Q: What is the target?

A: A DUF2218 domain-containing protein from Roseobacteraceae, or possibly one domain of it. The site combines helical surfaces, a loop and part of a strand.

Q: The target sequence is MRADTTAQGVADTKMASRYLQQLCKHWSHKAETAFDAEKGTIVFESGESVSLKAAFDQLHVEVTTKDSAGLDPFCKVVAEHLERFGFREDFSVTWQTV

The starting antibody Fv is VH: QVQLQESGPGLVKPSETLSLTCTVSGGSISSSLHDWGWIRQPPGKGLEWIGSIESMGFAQYNPSLKSRVTISVDTSKNQFSLKMNSMTAADTAVYYCARSGSRRPKENRRLFFGNLEYWGQGTLVTVSS VL: QSALTQPPSVSGAPGQRVAISCTGSSANIEEGDYIHWYQQLPRTAPKLLIYGNSNRPSGVPDRFSGSQSGTSASLVITGLQPEDEADYFCQSYDIDDERYVFGTGTKVTVL

Backbone model:
């Protein structure tokens, strides 16, 4: 973490592309999304955004919010969504501290 | 302990809109690990999922009902709601609200999602002229 | 019409074993979607009985057990008791379509 409004997270998985695409698809009805099998972006009208990159063995997540007070709550929202998509394995997002 | 309670009219005229509210106590509609759902059961029949909503306001609907159903959430009142347009006699049913669970058994760290662990008591809605 | 199929009814005498099947398409069960089970006593709301194929919530007797194999799941009640007379429903959550799918329901009668 912690720029005041940006956080970075990593999850170990060989299913990174699947979870990336699932998250982008899940939010595509109410957010501006663009994605393929390797990278994705999600931008909400309220100002939150998510950037995802799928590596062979990791999912990389970057969250940006409008202000610092919203950062931790939105990180939790993003991690919880990815974790419910990854229910078939022991999958969790670890947020990085500096 | 989380409790859910349905409220709304028990009688609706044909072609009118059903409006139901589920009030949540003992917990908060703020976690994304839960879906908040509406399920109905016609008398003597099985259970039918109507739709569900998560804390950010994203809803999913049964495709057979999607054209006439809206589910919404009001986190400030800790409530979520169902509106169903164009009611007919076939819509007479007990309507339940429910929360899906997320569970991690002590023996493993796997997240179980999609089970409906808390249910309201149900409210009968009759569609009759 | 994505429904999970259950027998309409099963019966047994007190102390006996009954089994309830829950059969779905490959999209519902073969892809590793969990099956959950609910007990519905007369004129009451359903109650979670089994989650994630085989896990019992606190307070559910160990005579209730669940399993999954291939496109089918099963709920087994051993040592059947009069209070087990109820309707039983299986349910899956389709993660890809984000849908909750219920089984057709089974009435258990205790003879």
């Amino acid at each position: 973490m912690r720029a005041d409004t940006t956080a970075q997270g990593v999850a170990d998985t060989k299913m990174a592309s699947r979870y990336l695409q699932q998250l982008c698809k899940h939010w595509s009805h109410k957010a501006e999304t663009a994605f393929d099998a390797e990278k994705g972006t999600i931008v909400f009208e309220s100002g939150e955004s998510v950037s995802l990159k799928a590596a062979f063995d990791q999912l990389h997540v970057e969250v940006t919010t409008k202000d610092s007070a919203g950062l931790d709550p939105f990180c939790k929202v993003v991690a919880e969504h990815l974790e419910r998509f990854g229910f078939r394995e022991d999958f969790s997002v670890t947020w990085q501290t500096v | 302990q989380v409790q859910l309670q349905e409220s709304g009219p028990g009688l609706v005229k044909p072609s009118e809109t059903l409006s139901l509210t589920c009030t949540v106590s003992g917990g908060s509609i703020s976690s994304s690990l839960h879906d908040w759902g509406w399920i109905r059961q016609p008398p003597g029949k099985g259970l039918e999922w109507i739709g569900s909503i998560e804390s950010m306001g994203f809803a999913q609907y049964n495709p057979s009902l999607k054209s006439r159903v809206t589910i919404s959430v009001d986190t400030s009142k800790n409530q979520f709601s169902l509106k169903m347009n164009s009611m007919t006699a076939a819509d007479t049913a007990v309507y339940y609200c429910a929360r899906s669970g997320s569970r991690r058994p002590k023996e493993n760290r796997r997240l179980f999602f999609g089970n409906l662990e808390y249910w309201g008591q149900g409210t009968l809605v009759t569609v009759s002229s | 019409q994505s429904a999970l199929t259950q027998p309409p009814s099963v019966s047994g005498a007190p102390g006996q074993r009954v089994a309830i099947s829950c059969t779905g398409s490959s999209a519902n069960i073969e892809e590793g979607d969990y099956i959950h089970w609910y007990q519905q006593l007369p004129r009451t709301a359903p109650k979670l009985l089994i989650y994630g194929n085989s896990n019992r919530p606190s307070g559910v007797p160990d005579r209730f057990s669940g399993s999954q194999s291939g496109t089918s799941a099963s709920l087994v009640i051993t040592g059947l008791q009069p209070e087990d007379e109820a309707d039983y429903f299986c349910q899956s959550y389709d993660i890809d379509d984000e849908r909750y799918v219920f089984g057709t329901g089974t009435k258990v009668t205790v003879l």

How should I read the residues and results?

A: H: and L: mark the binder's heavy and light chains, each numbered sequentially; unprefixed residues are the target's. All structures and binding effects are model predictions, which experiments might not bear out. Each design is compared with the working design, the best so far.

Q: Do H:Leu33Tyr, H:Met56Ile, L:Tyr34Val and L:Asp96Gln leave binding unchanged?

A: No, predicted binding goes down. H:Leu33 lay against Glu80, H:Met56 against Trp27, Phe44 and Val77, and L:Tyr34 against Phe87, while L:Asp96 paired with Arg18. The variant has no reliable placement, so the culprit is unclear.

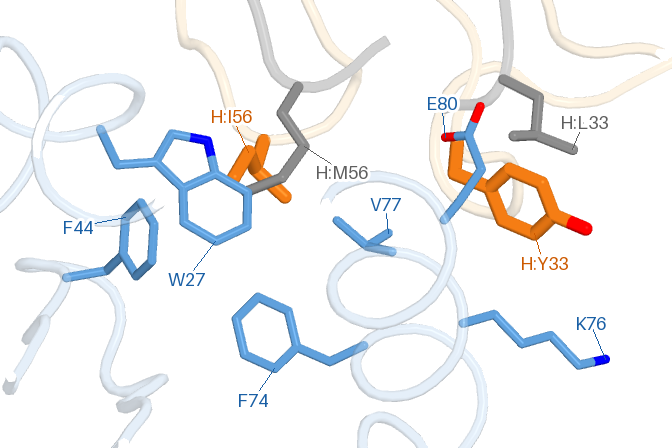
H:Met56Ile and H:Leu33Tyr near Trp27, Phe44, Val77 and Glu80, with old side chains gray, new ones orange and target residues blue. Here and below, any dashes link polar atoms that lie close in one sampled model; the text follows the consensus of the predictions, so the two can differ.

Q: With H:Leu33Arg and H:Leu111Phe, would the binder hold on more firmly?

A: No, about as firmly, the model predicts. H:Arg33 keeps the Glu80 contact and forms salt bridges to Glu80 and Glu83, but H:Arg104 loses its own to Glu83. In CDR-H3, H:Phe111 extends leucine's Arg84 contact to Phe87. Gains and losses may cancel.

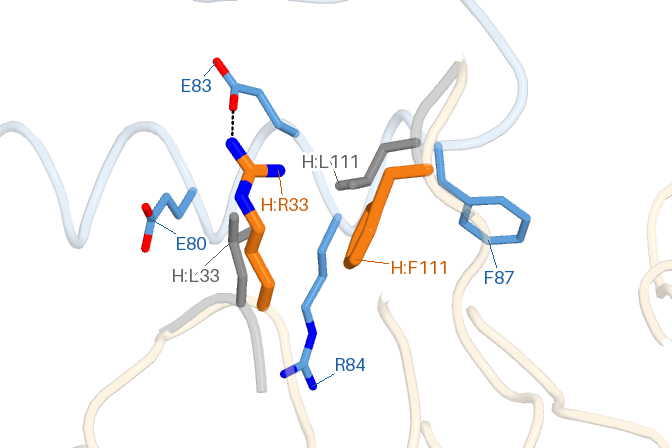
H:Leu111Phe and H:Leu33Arg with Glu80, Glu83, Arg84 and Phe87.

Q: Do H:Glu54Leu and L:Gly32Thr reduce binding?

A: Yes, predicted binding drops sharply, leaving no trustworthy pose. H:Glu54 only grazed His26, Trp27 and His81, and L:Gly32 only brushed Phe87 and Arg88. Leucine may suit that polar pocket poorly, or threonine may strain CDR-L1.

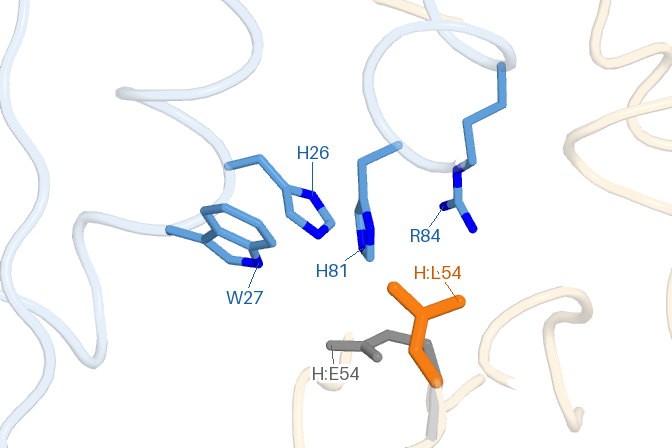
H:Glu54Leu, laid onto the earlier pose, near His26, Trp27, His81 and Arg84.

Q: Is H:Leu111Asn stronger or weaker?

A: Much weaker in the prediction. Leucine rested on Arg84, and with asparagine the complex cannot be placed confidently. This lone replacement suggests that the position needs nonpolar bulk.

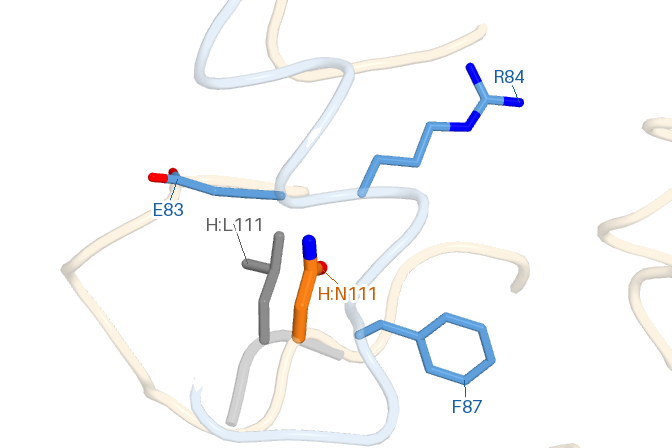
H:Leu111Asn beside Glu83, Arg84 and Phe87.

Q: Do L:Tyr93Glu and L:Ile95Ala leave binding unchanged?

A: No, computed binding falls steeply, and the pose becomes uncertain. In CDR-L3, L:Tyr93 hydrogen-bonded to Arg84 and L:Ile95 nestled against Phe85 and Phe87. Glutamate may not reproduce tyrosine's reach, and alanine probably leaves those rings uncovered.

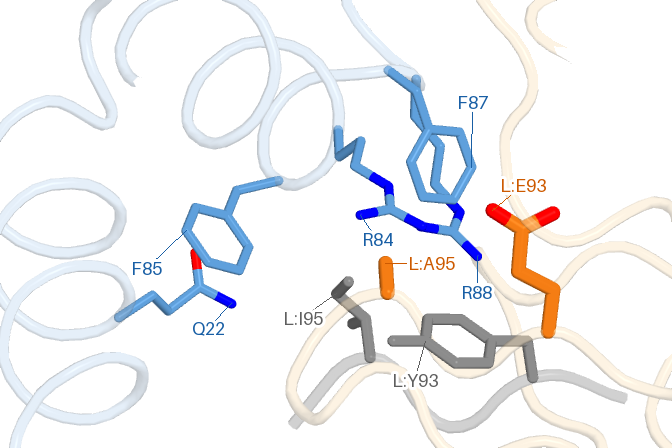
L:Ile95Ala and L:Tyr93Glu near Arg84, Phe85 and Phe87.

Q: Would H:Asn108Ser give a firmer hold?

A: No, the predicted hold is about the same. This CDR-H3 asparagine had no lasting contact, and serine merely skims Asp90. The position appears peripheral.

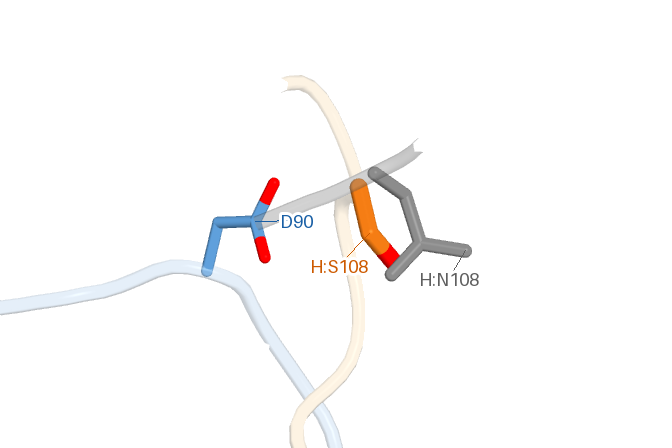
H:Asn108Ser near Asp90.

Q: Do H:Gly57Glu and H:Phe58Tyr reduce binding?

A: No, modelled binding holds. In CDR-H2, H:Glu57 turns a faint Lys30 contact into a salt bridge, but H:Tyr58 trades Trp27, Lys30 and Phe44 for His26. L:Asp96 also loses Arg18. The interface seems rearranged without net benefit, and the starting sequence remains the working design.

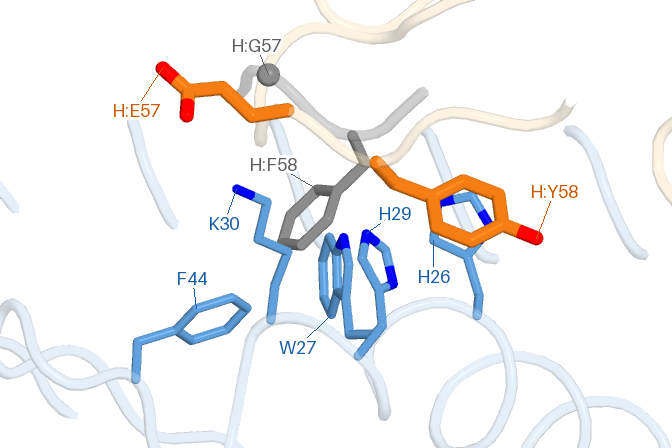
H:Phe58Tyr and H:Gly57Glu with His26, Trp27, Lys30 and Phe44.

Q: Stronger or weaker with L:Tyr93Gly and L:Glu98Leu?

A: Far weaker, as computed, with no dependable pose. L:Tyr93 bonded to Arg84, while L:Glu98 paired with Arg84's charge and hydrogen-bonded to His26. Neither new side chain can do those jobs, which likely explains the loss.

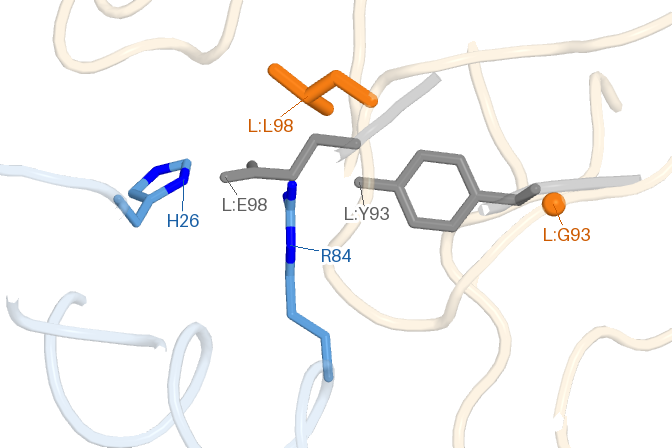
L:Glu98Leu and L:Tyr93Gly, laid onto the earlier pose, near His26 and Arg84.

Q: Do H:Leu111Gly and L:Tyr93Phe leave binding unchanged?

A: No, predicted binding plunges, and no convincing complex emerges. Glycine removes the side chain that lay on Arg84, and phenylalanine lacks the hydroxyl that bonded to it. Either loss could be responsible.

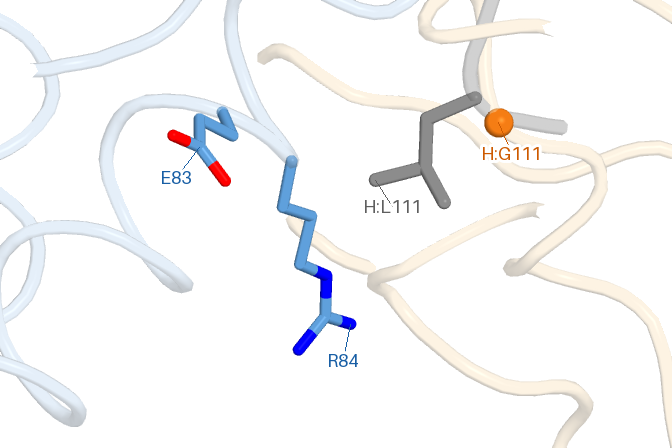
H:Leu111Gly near Glu83 and Arg84.

Q: Would H:Ser31Ala and H:Phe113Ile tighten the hold?

A: Yes, the predicted hold is firmer, and this becomes the working design. H:Ser31 barely reached Glu80, whereas H:Ala31 makes a backbone hydrogen bond to Lys76. H:Ile113 keeps phenylalanine's Arg84 contact and adds Phe87, perhaps because its branched shape fits better. H:Leu33 gains His81, while H:Leu111 eases off Arg84 and H:Met56 off Trp27. Neither replacement can take sole credit.

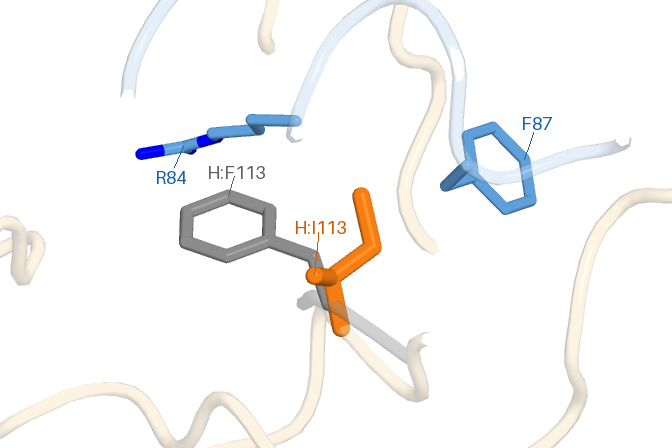
H:Phe113Ile with Arg84 and Phe87.

Q: Do H:Ser30Thr, H:Leu33Pro, H:Pro105Asp and H:Ile113Val reduce binding?

A: Yes, modelled binding declines. In CDR-H1, H:Leu33 lay against Glu80, His81 and Arg84, with a backbone bond to Glu80. Proline, lacking a backbone NH, makes only a backbone bond to Arg84, so lost packing is a plausible cause. H:Val113 retains Arg84 and Phe87, and the other positions stay off the target.

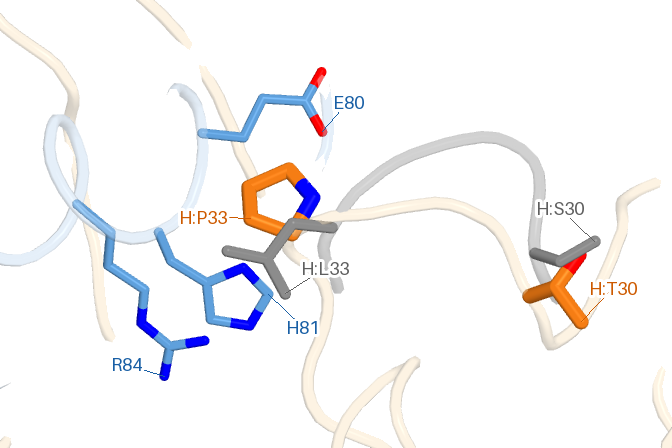
H:Leu33Pro and H:Ser30Thr with Glu80, His81 and Arg84.

Q: Stronger or weaker with H:Met56Val, H:Arg104Asn, L:Ile95Gln and L:Asp96Tyr?

A: Much weaker by prediction, and the pose is unresolved. H:Met56 touched Phe44, H:Arg104 grazed Glu83, L:Ile95 covered Phe85 and Phe87, and L:Asp96 bonded to Arg18 and Gln22. Polar glutamine seems ill suited to those aromatic rings, though any of these replacements could contribute.

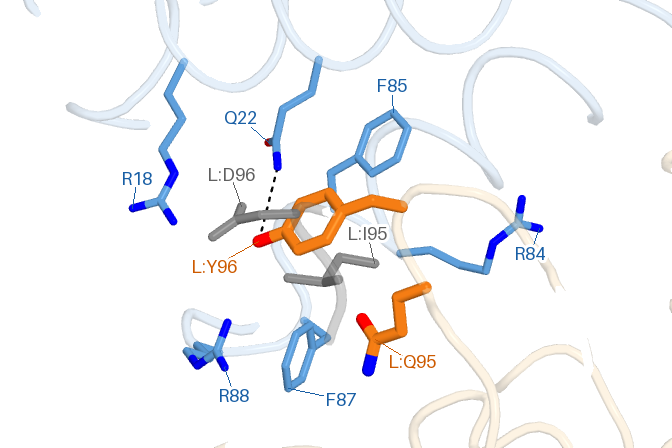
L:Ile95Gln and L:Asp96Tyr near Arg18, Gln22, Phe85 and Phe87.

Q: Does H:Phe112Ile leave binding unchanged?

A: No, computed binding goes up, making this the working design. Neither side chain steadily touches the target, but H:Arg110 now leans on Glu89 and H:Met56 regains Trp27. The effect is presumably indirect, perhaps through the shape of CDR-H3.

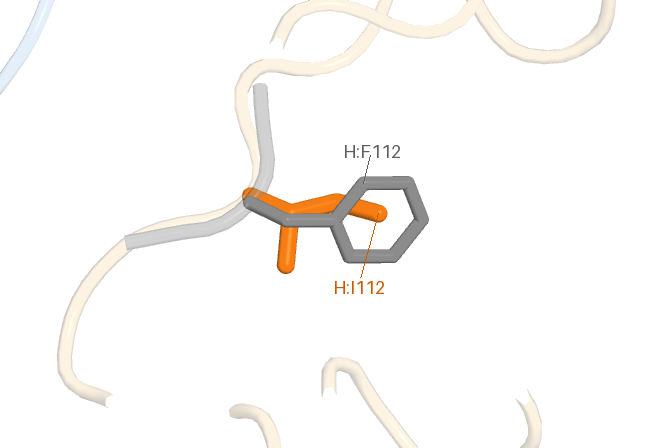
H:Phe112Ile, with no target residue close enough to draw.

Q: Would H:Ser32Gly, H:Arg104Lys, H:Asn108Ser and H:Ile113Leu give a firmer hold?

A: No, a looser one is predicted. H:Arg104 paired with Glu83 and bonded to the Phe91 backbone; lysine, shorter and with fewer hydrogen-bond donors, does neither. H:Gly32 drops serine's faint contacts, and backbone bonds from H:Ala31 to Lys76 and H:Leu33 to Glu80 vanish. H:Leu113 keeps Arg84 and Phe87, and H:Ser108 stays clear. The lost polar bonds are a likely cause.

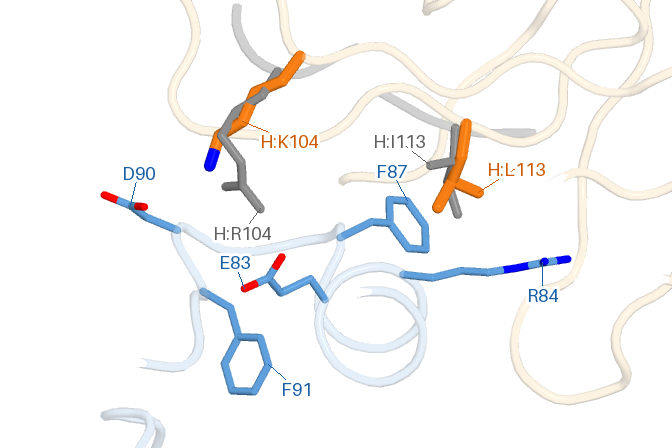
H:Ile113Leu and H:Arg104Lys with Glu83, Arg84, Phe87 and Phe91.

Q: Do H:Ser32Gly, H:Arg103Glu, H:Asn115Tyr and L:Glu30Arg reduce binding?

A: No, predicted binding increases, and this is the new working design. The contacts do not explain why. L:Glu30 had salt bridges to Arg18 and Arg88, whereas L:Arg30 puts a like charge beside Arg88. H:Gly32 just brushes Glu80, and H:Glu103 and H:Tyr115, like their predecessors, make no steady contact. H:Glu54 settles against His81, but H:Ala31 loses Lys76, H:Met56 loses Trp27 and L:Asp96 loses Arg18.

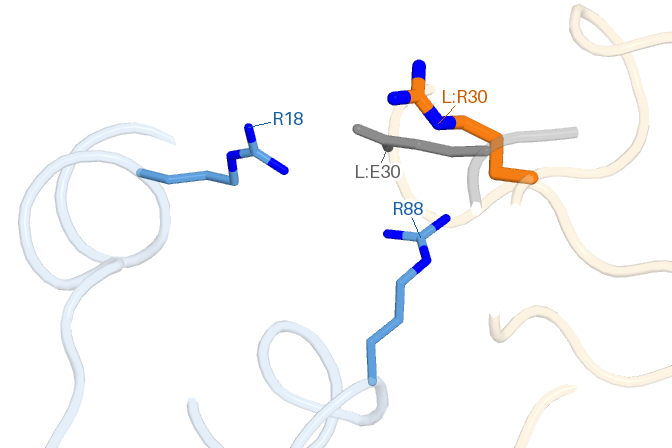
L:Glu30Arg near Arg18 and Arg88.

Q: Is H:Leu111Tyr stronger or weaker?

A: Weaker, the model says. Leucine by now only skimmed Glu83, Arg84 and Phe87, while tyrosine presses on Glu83 and hydrogen-bonds to it. The added contact does not explain the decline; a larger, more polar side chain may fit this loop less well.

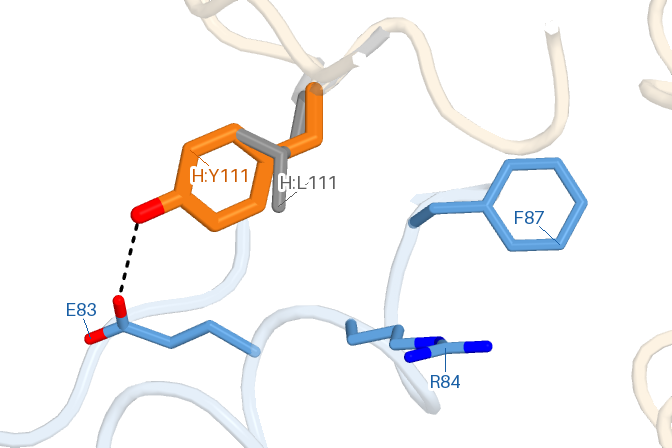
H:Leu111Tyr with Glu83, Arg84 and Phe87.

Q: Do H:Ser102Gly, H:Leu111Ala, H:Ile113Arg and L:Ile95Leu leave binding unchanged?

A: No, predicted binding falls sharply, with no credible pose. H:Ser102 had no steady contact, but alanine removes bulk at H:111, and arginine puts positive charge where H:Ile113 met Arg84 and Phe87. Leucine reshapes L:95, which lay against Arg84, Phe85 and Phe87. Repulsion and poorer packing may both contribute.

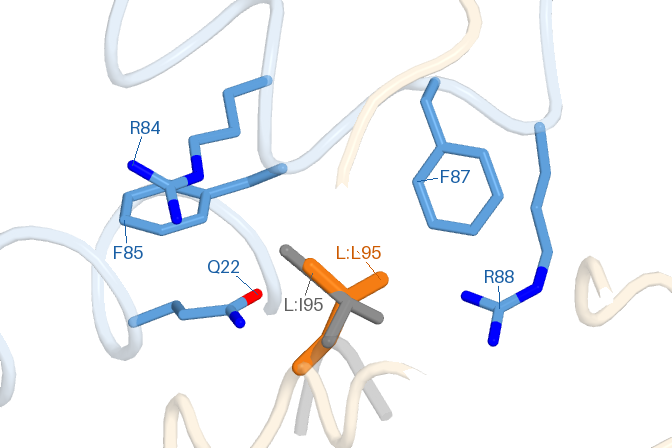
L:Ile95Leu near Arg84, Phe85 and Phe87.

Q: Would H:Leu111Phe, L:Gly32Asp, L:Asp33Gly and L:Asp96Gln give a firmer hold?

A: No, the computed hold is far looser. H:Phe111 sits more closely on Glu83 and Phe87, and L:Asp32 takes over the Arg88 salt bridge from L:Asp33. L:Gln96, like the aspartate, only grazes Gln22. Meanwhile H:Met56 loses Phe44, and H:Arg110 its bond to the Phe87 backbone. Phenylalanine at H:111 was tolerated earlier in different company, so the altered CDR-L1 is a suspect, though unproven.

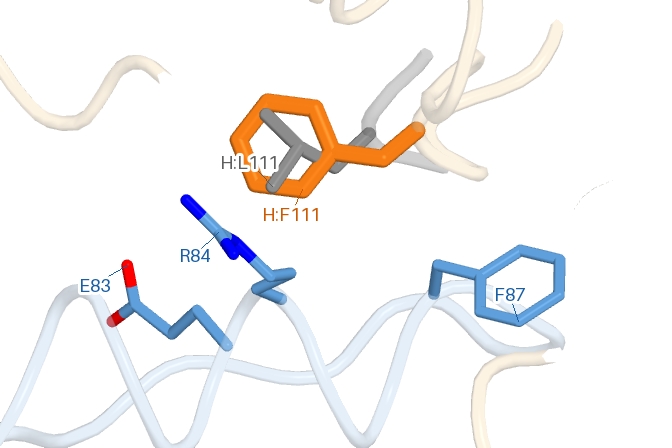
H:Leu111Phe with Glu83, Arg84 and Phe87.

Q: Which design comes out best overall?

A: The one carrying H:Ser31Ala, H:Ser32Gly, H:Arg103Glu, H:Phe112Ile, H:Phe113Ile, H:Asn115Tyr and L:Glu30Arg. It is predicted to bind far better than the start, with a confidently modelled interface. Its sequence is VH: QVQLQESGPGLVKPSETLSLTCTVSGGSISAGLHDWGWIRQPPGKGLEWIGSIESMGFAQYNPSLKSRVTISVDTSKNQFSLKMNSMTAADTAVYYCARSGSERPKENRRLIIGYLEYWGQGTLVTVSS VL: QSALTQPPSVSGAPGQRVAISCTGSSANIREGDYIHWYQQLPRTAPKLLIYGNSNRPSGVPDRFSGSQSGTSASLVITGLQPEDEADYFCQSYDIDDERYVFGTGTKVTVL

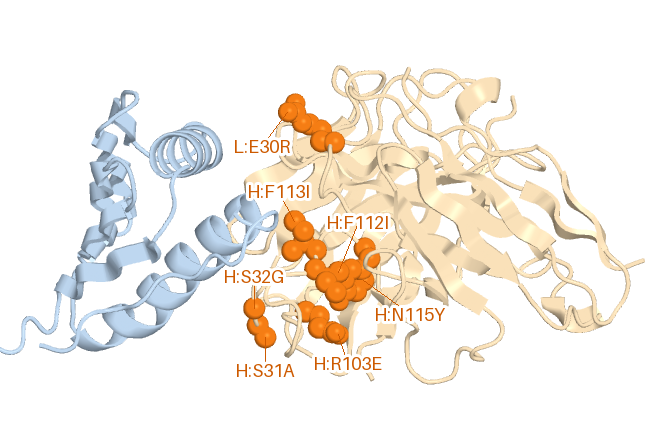
The final complex, with the target pale blue, the binder pale orange and side chains that differ from the start as orange spheres.

Q: What does this target want from a binder?

A: The predictions favor surrounding Arg84 with acids at H:35, H:54 and L:98, the latter two also bonding to His26. Nonpolar side chains complete that core: H:Leu33 along Glu80, His81 and Arg84, H:Ile113 on Arg84 and Phe87, and L:Ile95 on Phe85 and Phe87, with L:Tyr34 alongside.

Around it, they favor H:Met56 on Phe44, H:Phe58 on Trp27 and Lys30, H:Arg104 reaching Glu83, H:Arg110 bonding to the loop backbone, and L:Asp33 opposite Arg88. Just behind the interface, isoleucine is preferred to phenylalanine at H:112.

They argue against small or polar residues at H:111, where leucine is the safest choice. Designs that replace L:Tyr93 or L:Ile95, or strip the acids at H:54 or L:98, also fare badly, although those changes always come with others. An extra salt bridge or hydrogen bond is no guarantee of better predicted binding, so preserving the fit around Arg84 and Phe87 comes first.